# Designing a nanobody against a HigA family antidote protein

The target is an addiction module antidote protein of the HigA family, from the Terrabacteria group.

Target sequence: MATSVPIRPGIAVPPGETLAEELEARGLTQRALALRIGKSSRVVNAICRGERAINADTALALESALDGLSAEFWLRLQSDYDLTVARLRARTGKAVS

Starting nanobody, numbered sequentially along the chain: QVQLVESGGGLVQAGGSLRLSCAASGRTDSILRMGWFRQAPGKEREFVAAISRLGRYTYYADSVKGRFTISRDNAKNTVYLQMNSLKPEDTAVYYCAAGDGVSPLLGTEDFDYWGQGTQVTVSS

Modelled complex:
Amino acid sequence: MATSVPIRPGIAVPPGETLAEELEARGLTQRALALRIGKSSRVVNAICRGERAINADTALALESALDGLSAEFWLRLQSDYDLTVARLRARTGKAVS
Amino acid sequence: QVQLVESGGGLVQAGGSLRLSCAASGRTDSILRMGWFRQAPGKEREFVAAISRLGRYTYYADSVKGRFTISRDNAKNTVYLQMNSLKPEDTAVYYCAAGDGVSPLLGTEDFDYWGQGTQVTVSS
């Protein structure tokens, strides 16, 4: 059995960067989004800075607030980011032993 | 359908500079994540740099960080790669790439559209 190793840069793009650009494209402030989804502006800011994960409840709220982007979209972005970060940590030897 | 046309390649001495351009056409309403890859003879195509759809975020391979700068002009649907302090190791065909811009992964499979490439040759 043979496997090929995909060629990927060692770069993790947080889902919050996608959210921040989506807000800009729609002309929405973080404060306006926070009001729409029932979260504090601090929580929205933390998500946009990549400091807080998008969980299922937040993903559902984003789906309702941002037409055309499903909860599944946000959760897949978060999952891909989390896996990328975990792989990068494994390469640098920072895994818990 | 998106077509990508690179320009600005050429021959330059080590330590010199070049600026690559990539003009996107076809779906002029689309805002795409764009980037640059390069391929030297006998090697696999490797990531160089990428820029988010609105230009807010940029990403660089470690080998070019601090020497190369990616930028974009969305009014012209054009992305640029400013290459400074060029080294012979930078010699490659440089490919412009574009995709829908939502994947957190920046590999070749994460970009849907590709240019024909422009040769950059850095002599010692």
């Amino acid at each position: 059995m043979a496997t090929s190793v995909p060629i990927r840069p060692g770069i993790a793009v947080p889902p919050g960067e996608t959210l921040a650009e989506e807000l800009e494209a729609r002309g929405l402030t973080q404060r306006a989004l926070a009001l729409r989804i029932g979260k504090s502006s601090r929580v929205v800011n933390a998500i946009c800075r990549g400091e807080r994960a998008i969980n299922a409840d937040t993903a559902l709220a984003l789906e309702s607030a941002l037409d055309g982007l499903s909860a599944e979209f946000w959760l897949r972005l978060q999952s891909d980011y989390d896996l990328t970060v975990a792989r990068l940590r494994a390469r640098t030897g920072k895994a818990v032993s | 359908q998106v077509q990508l046309v690179e320009s600005g390649g050429g021959l330059v001495q080590a330590g010199g500079s070049l600026r690559l351009s990539c003009a996107a056409s076809g779906r002029t309403d689309s805002i795409l994540r764009m980037g640059w890859f390069r391929q030297a003879p006998g090697k696999e195509r490797e990531f160089v740099a990428a820029i988010s759809r609105l230009g807010r975020y940029t990403y660089y391979a470690d080998s070019v960080k601090g020497r190369f700068t990616i930028s974009r002009d969305n009014a012209k649907n054009t992305v640029y790669l400013q290459m400074n302090s060029l080294k012979p190791e930078d010699t490659a065909v440089y490919y412009c790439a574009a995709g829908d811009g939502v994947s957190p992964l920046l590999g070749t499979e994460d970009f849907d559209y590709w240019g024909q490439g422009t040769q950059v040759t850095v002599s010692s």

All structures and binding outcomes here are computed predictions, and none has been measured.

## CDR2 and CDR3 contacts

Q: Step 1 changes binder Pro104 to Arg. In the parent, meaning the best design so far, this CDR3 proline rests on target Val13 and Leu77. Is the variant predicted to be a poorer binder?

A: Yes, a poorer one. Arg104 keeps only the Leu77 contact, the nanobody shifts, and its Glu109 loses a salt bridge to target Arg8. A long, charged side chain probably fits badly here.

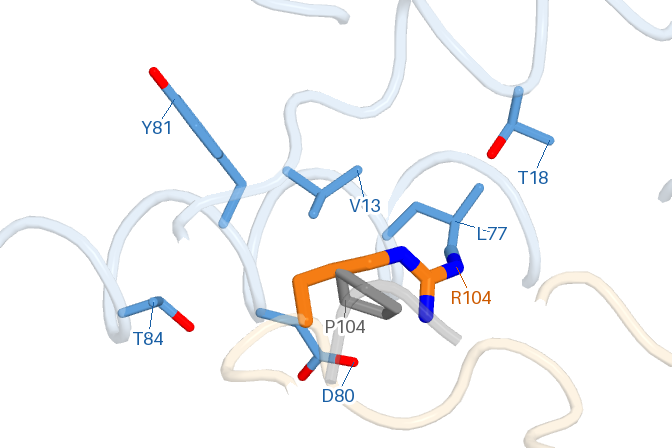
Pro104 to Arg near target Val13, Leu77 and Asp80, with the old side chain gray, the new one orange and target residues blue. In every panel, a dashed line is a polar contact in that particular model; only those that persist from model to model count as bonds in the text.

Q: Step 2 changes binder Arg53 to Lys, Tyr57 to His, Pro104 to Trp and Leu106 to Glu. On the target, Arg53 bonds with Glu21 and Glu22, Tyr57 touches Glu17, Pro104 meets Val13 and Leu77, and Leu106 covers Pro9 and Ile11. Does the variant gain or lose predicted affinity?

A: It loses a great deal, and no reliable binding arrangement emerges. The four substitutions cannot be judged separately.

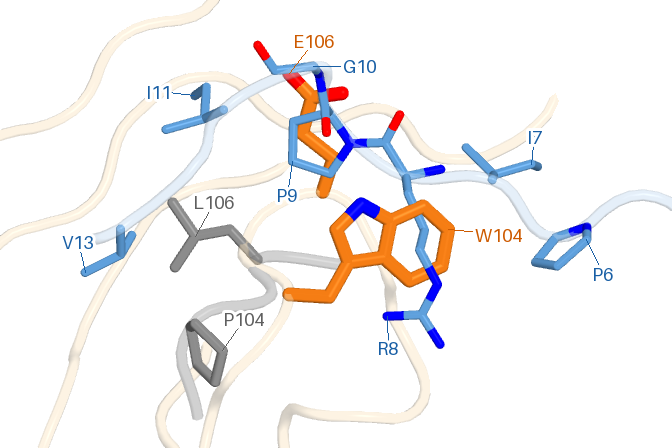
Pro104 to Trp and Leu106 to Glu, overlaid on the parent's pose near target Pro9, Ile11 and Val13.

Q: Step 3 changes binder Arg56 to Ile in CDR2. The arginine contacts target Glu21 and forms a salt bridge with Glu24. Is this predicted to be affinity-enhancing, affinity-reducing or affinity-neutral?

A: Affinity-reducing. Ile56 touches both glutamates and keeps a backbone hydrogen bond with Glu21, but the salt bridge disappears and the nanobody moves. This acidic patch likely prefers a polar partner.

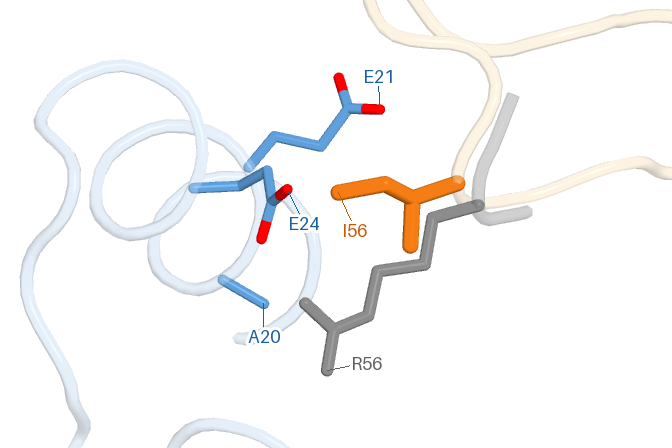
Arg56 to Ile beside target Ala20, Glu21 and Glu24.

Q: Step 4 changes binder Arg53 to Leu. This CDR2 arginine has a backbone hydrogen bond with target Glu21 and a salt bridge with Glu22. Does this leave predicted binding unchanged?

A: No, it falls sharply, and the nanobody cannot be placed with confidence. Leucine cannot pair with Glu22, which suggests that the salt bridge is an anchor.

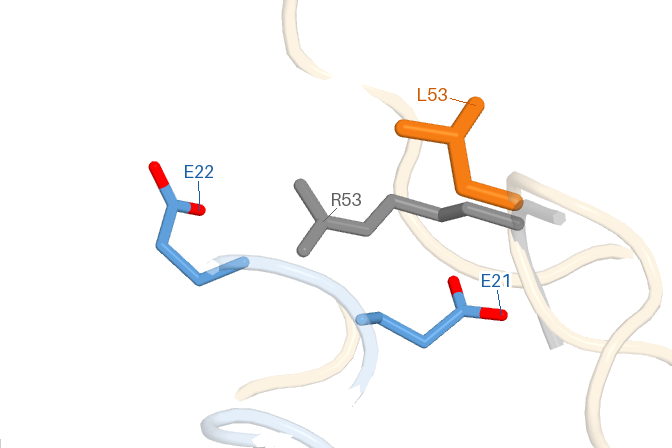
Arg53 to Leu beside target Glu21 and Glu22.

Q: Step 5 changes binder Arg33 to Leu and Pro104 to Arg. Arg33, in CDR1, has no consistent target contact, while Pro104 lies against target Val13 and Leu77. Is the variant expected to be a poorer binder?

A: Yes, poorer. Leu33 also lacks a steady partner. Arg104 forms a salt bridge with target Asp80, but the nanobody shifts and gives up contacts with target Pro9 and Arg8. The new charge pair apparently does not repay those losses.

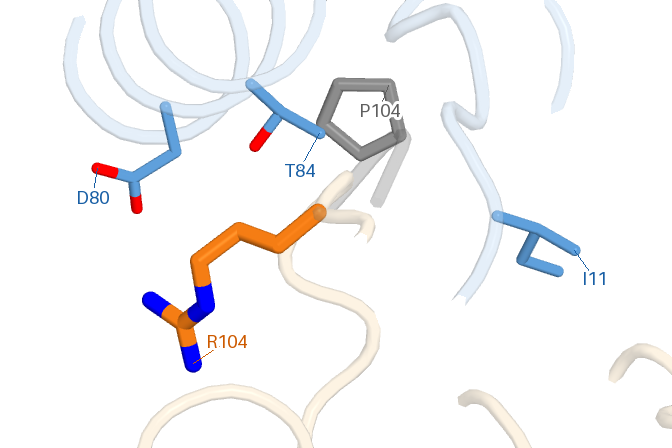
Pro104 to Arg near target Ile11, Asp80 and Thr84, with the parent overlaid on the new pose.

## CDR3 and the target surface around Val13 and Leu77

Q: Step 6 changes binder Leu105, which leans on target Arg8, to Gly. Does the variant gain or lose predicted affinity?

A: It gains affinity in the model and becomes the parent. Gly105 only grazes target Ile11, but neighbouring Pro104 trades its packing against target Val13 and Leu77 for a backbone-to-backbone hydrogen bond with Val13 and contact with Tyr81. Glycine's flexibility may let the two backbones meet.

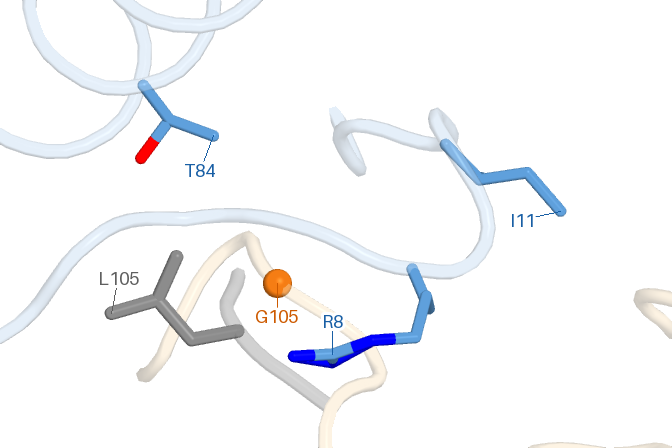
Leu105 to Gly near target Arg8, Ile11 and Thr84.

Q: Step 7 changes binder Val102, which now just brushes target Leu77, to Pro. Is this predicted to enhance affinity, reduce it or be neutral?

A: It is predicted to reduce it. Pro102 reaches target Phe73, but the pose changes and binder Pro104 loses its Val13 hydrogen bond and Tyr81 contact. Two nearby prolines may constrain the loop too much.

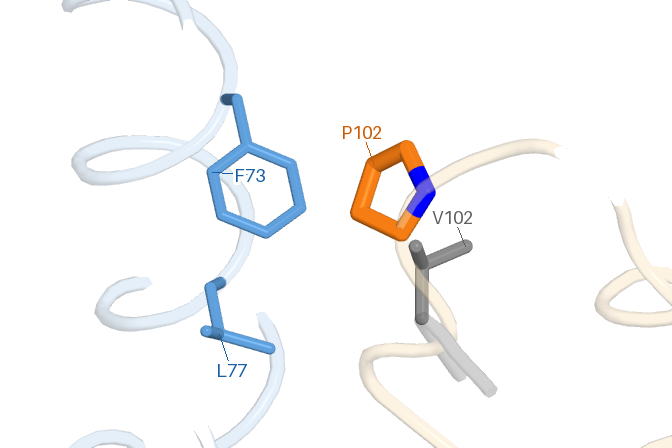
Val102 to Pro beside target Phe73 and Leu77.

Q: Step 8 changes binder Val102 to Pro and Pro104 to Ala. Val102 skims target Leu77, while Pro104 bonds with target Val13 and touches Asp80, Tyr81 and Thr84. Is predicted binding unchanged?

A: Yes, roughly, so the parent stays. Pro102 sits against target Phe73, Arg76 and Leu77, while Ala104 keeps the Val13 bond and adds a backbone hydrogen bond with Asp80. Alanine offsets the penalty seen in step 7, perhaps by relaxing the loop.

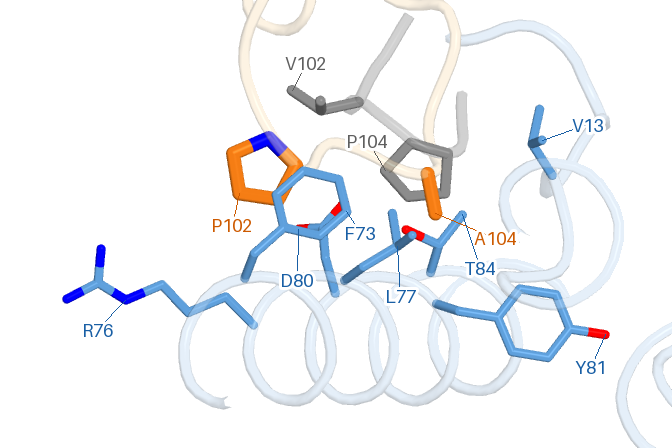
Pro104 to Ala and Val102 to Pro near target Val13, Phe73, Leu77 and Asp80.

Q: Step 9 changes binder Arg56 to Asn, Val102 to Pro, Pro104 to Ala and Thr108 to Pro. Arg56 contacts target Ala20, Glu21 and Glu24, Val102 and Pro104 start as in step 8, and Thr108 has no steady contact. Is the variant predicted to be a poorer binder?

A: No, a better one, and all four substitutions carry forward. Asn56 hydrogen-bonds with both glutamates, Pro102 and Ala104 behave much as in step 8, and Pro108 has no lasting target contact. The advantage over step 8 could come from Asn56's bonds, loop stiffening by Pro108, or both.

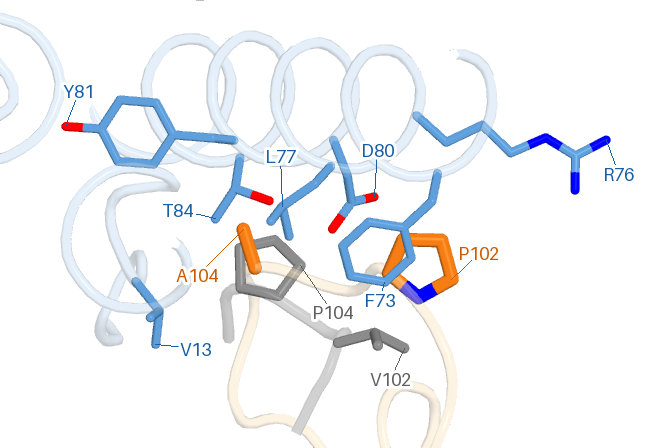
Pro104 to Ala and Val102 to Pro near target Val13, Phe73, Arg76 and Tyr81.

## The CDR2 turn and the acidic helix

Q: Step 10 changes binder Leu54 to Ile and Gly55 to Ser. Both have backbone hydrogen bonds with target Glu21, and Leu54 also lies against Glu21, Glu24 and Ala25. Does the variant gain or lose predicted affinity?

A: It loses heavily, with no dependable pose. Isoleucine's branching near the backbone or the loss of glycine may distort the turn.

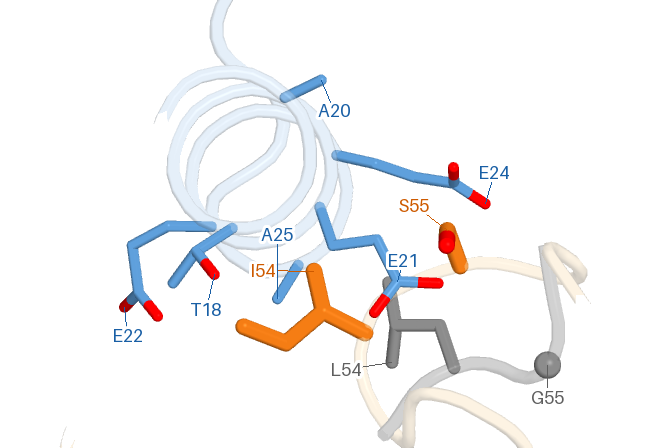
Leu54 to Ile and Gly55 to Ser, overlaid on the parent's pose near target Glu21, Glu24 and Ala25.

Q: Step 11 changes only binder Leu54 to Arg, at the same site against target Glu21, Glu24 and Ala25. Is the predicted effect affinity-enhancing, affinity-reducing or affinity-neutral?

A: Affinity-reducing. Arg54 gains a salt bridge with target Glu22, but binder Arg53 and Asn56 each lose a hydrogen bond with Glu21. Preserving that network seems to matter more than adding positive charge.

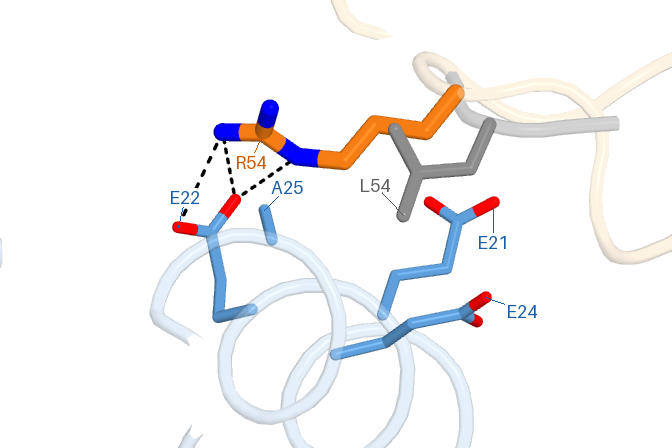
Leu54 to Arg beside target Glu21, Glu22, Glu24 and Ala25.

## CDR1 and its neighbouring loops

Q: Step 12 changes binder Leu32 to Ile, Leu54 to Ser, Gly55 to Pro and Pro102 to Gly. Leu32 touches target Phe73, Leu54 and Gly55 bond with target Glu21, and Pro102 meets target Phe73, Arg76 and Leu77. Does this leave predicted binding unchanged?

A: No, it drops steeply, and the modelled complex is unreliable. Lost packing or a reshaped CDR2 turn could contribute, but no substitution is isolated.

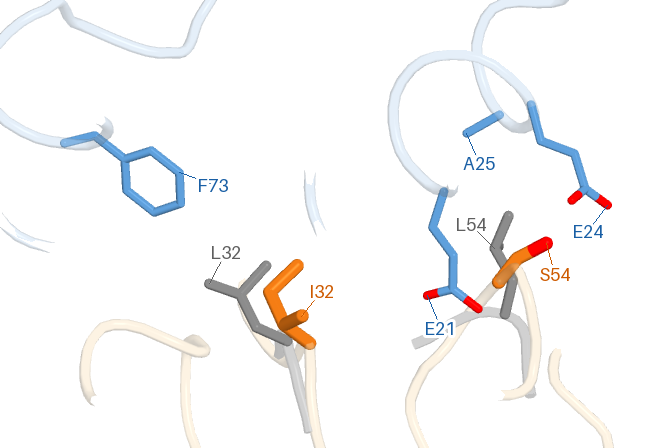
Leu54 to Ser and Leu32 to Ile, overlaid on the parent's pose near target Glu21, Glu24 and Phe73.

Q: Step 13 changes binder Ser52 to Tyr and Ala104 to Trp. Ser52, in CDR2, hydrogen-bonds with target Glu21, while Ala104 bonds with target Val13 and contacts Asp80 and Tyr81. Is the variant expected to be a poorer binder?

A: Yes, far poorer, with no trustworthy placement on the target. Large rings probably crowd one or both sites.

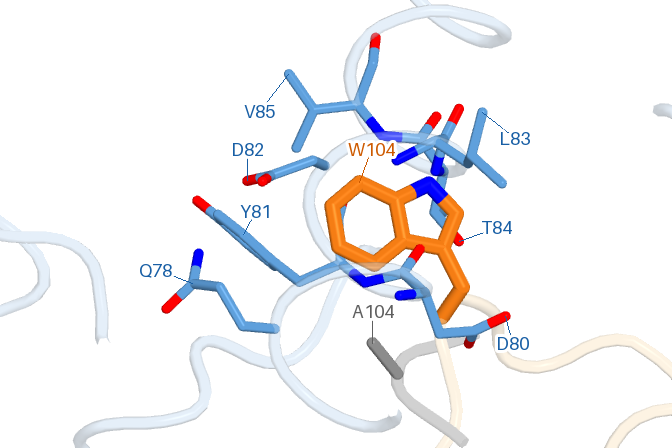
Ala104 to Trp, overlaid on the parent's pose near target Asp80, Tyr81 and Thr84.

Q: Step 14 changes binder Leu32 to Tyr and Asp112 to Ser. Leu32 rests on target Phe73, and Asp112, in CDR3, has no regular target contact. Does the variant gain or lose predicted affinity?

A: It gains, and becomes the parent. Tyr32 lightly touches target Thr18 and Glu22, while Ser112 has no steady contact. Binder Arg33 now meets target Val13, binder Pro102 trades target Arg76 for Thr18, and binder Asp110 is no longer close to target Asp80. Repacking and reduced repulsion may help, though neither substitution can take sole credit.

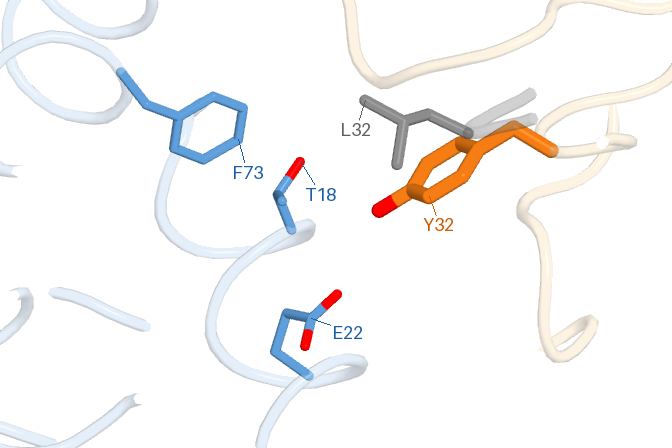
Leu32 to Tyr near target Thr18, Glu22 and Phe73.

Q: Step 15 changes binder Asn56 to Arg and Ala104 to Pro. Asn56 hydrogen-bonds with target Glu21 and Glu24, and Ala104 contacts target Val13, Asp80 and Tyr81. Is the pair predicted to be affinity-enhancing, affinity-reducing or affinity-neutral?

A: About neutral, so the parent stays. Arg56 restores the Glu24 salt bridge, and Pro104 keeps alanine's contacts. The two pairs seem to do similar jobs in this setting.

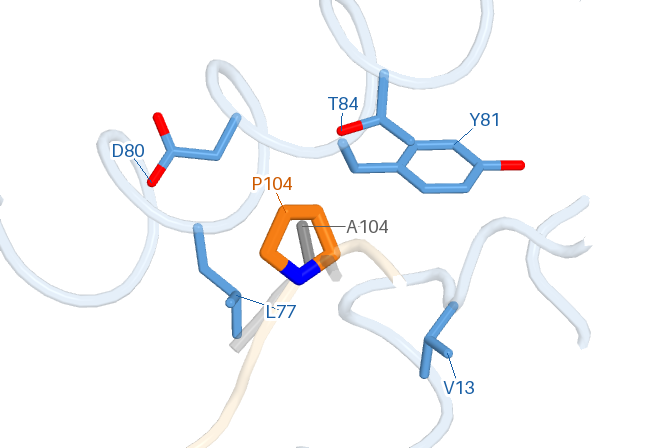
Ala104 to Pro near target Val13, Asp80 and Tyr81.

Q: Step 16 changes binder Arg33 to His and Ser52 to Phe. Arg33 touches target Val13, and Ser52 hydrogen-bonds with target Glu21. Is predicted binding unchanged?

A: No, it goes far down. His33 has no stable target contact. Phe52 presses against Val13 and Glu21 without serine's hydrogen bond, and binder Arg53 and Asn56 lose their backbone bonds with Glu21. The ring plausibly disrupts this network, although His33 may contribute.

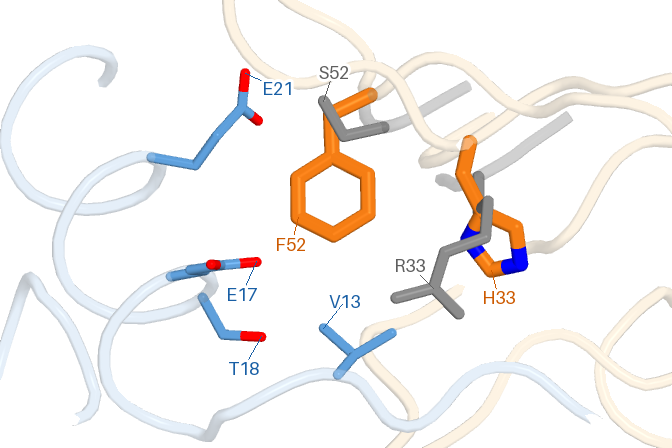
Ser52 to Phe and Arg33 to His near target Val13, Glu17, Thr18 and Glu21.

## The whole interface

The best design comes from step 14 and is predicted to bind far better than the start, with a confidently modelled interface. It carries Leu32 to Tyr, Arg56 to Asn, Val102 to Pro, Pro104 to Ala, Leu105 to Gly, Thr108 to Pro and Asp112 to Ser.

Final sequence: QVQLVESGGGLVQAGGSLRLSCAASGRTDSIYRMGWFRQAPGKEREFVAAISRLGNYTYYADSVKGRFTISRDNAKNTVYLQMNSLKPEDTAVYYCAAGDGPSAGLGPEDFSYWGQGTQVTVSS

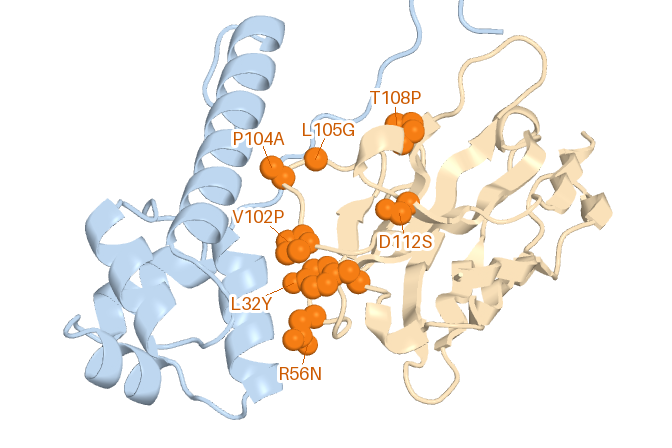
The final complex, with the target pale blue, the binder pale orange and side chains that differ from the start as orange spheres.

The predictions favor a CDR2 that surrounds target Glu21 with hydrogen bonds. On the binder, that means a small, polar Ser52, Arg53 to pair with target Glu22, an intact Leu54 and Gly55 turn, and Asn or Arg at 56 to engage target Glu24.

In CDR3, they favor Gly105 and a compact Ala or Pro at 104, whose backbone bonds with target Val13. Pro102 can cover target Phe73 and Leu77, though its value depends on the surrounding sequence. Binder Phe47, Tyr59 and Leu106 supply hydrophobic contact with the target loop bearing Pro9, Ile11 and Val13.

The predictions disfavor variants with bulky residues at binder positions 52 or 104, hydrophobic replacements at 53 or 56, or new salt bridges that come at the cost of existing contacts.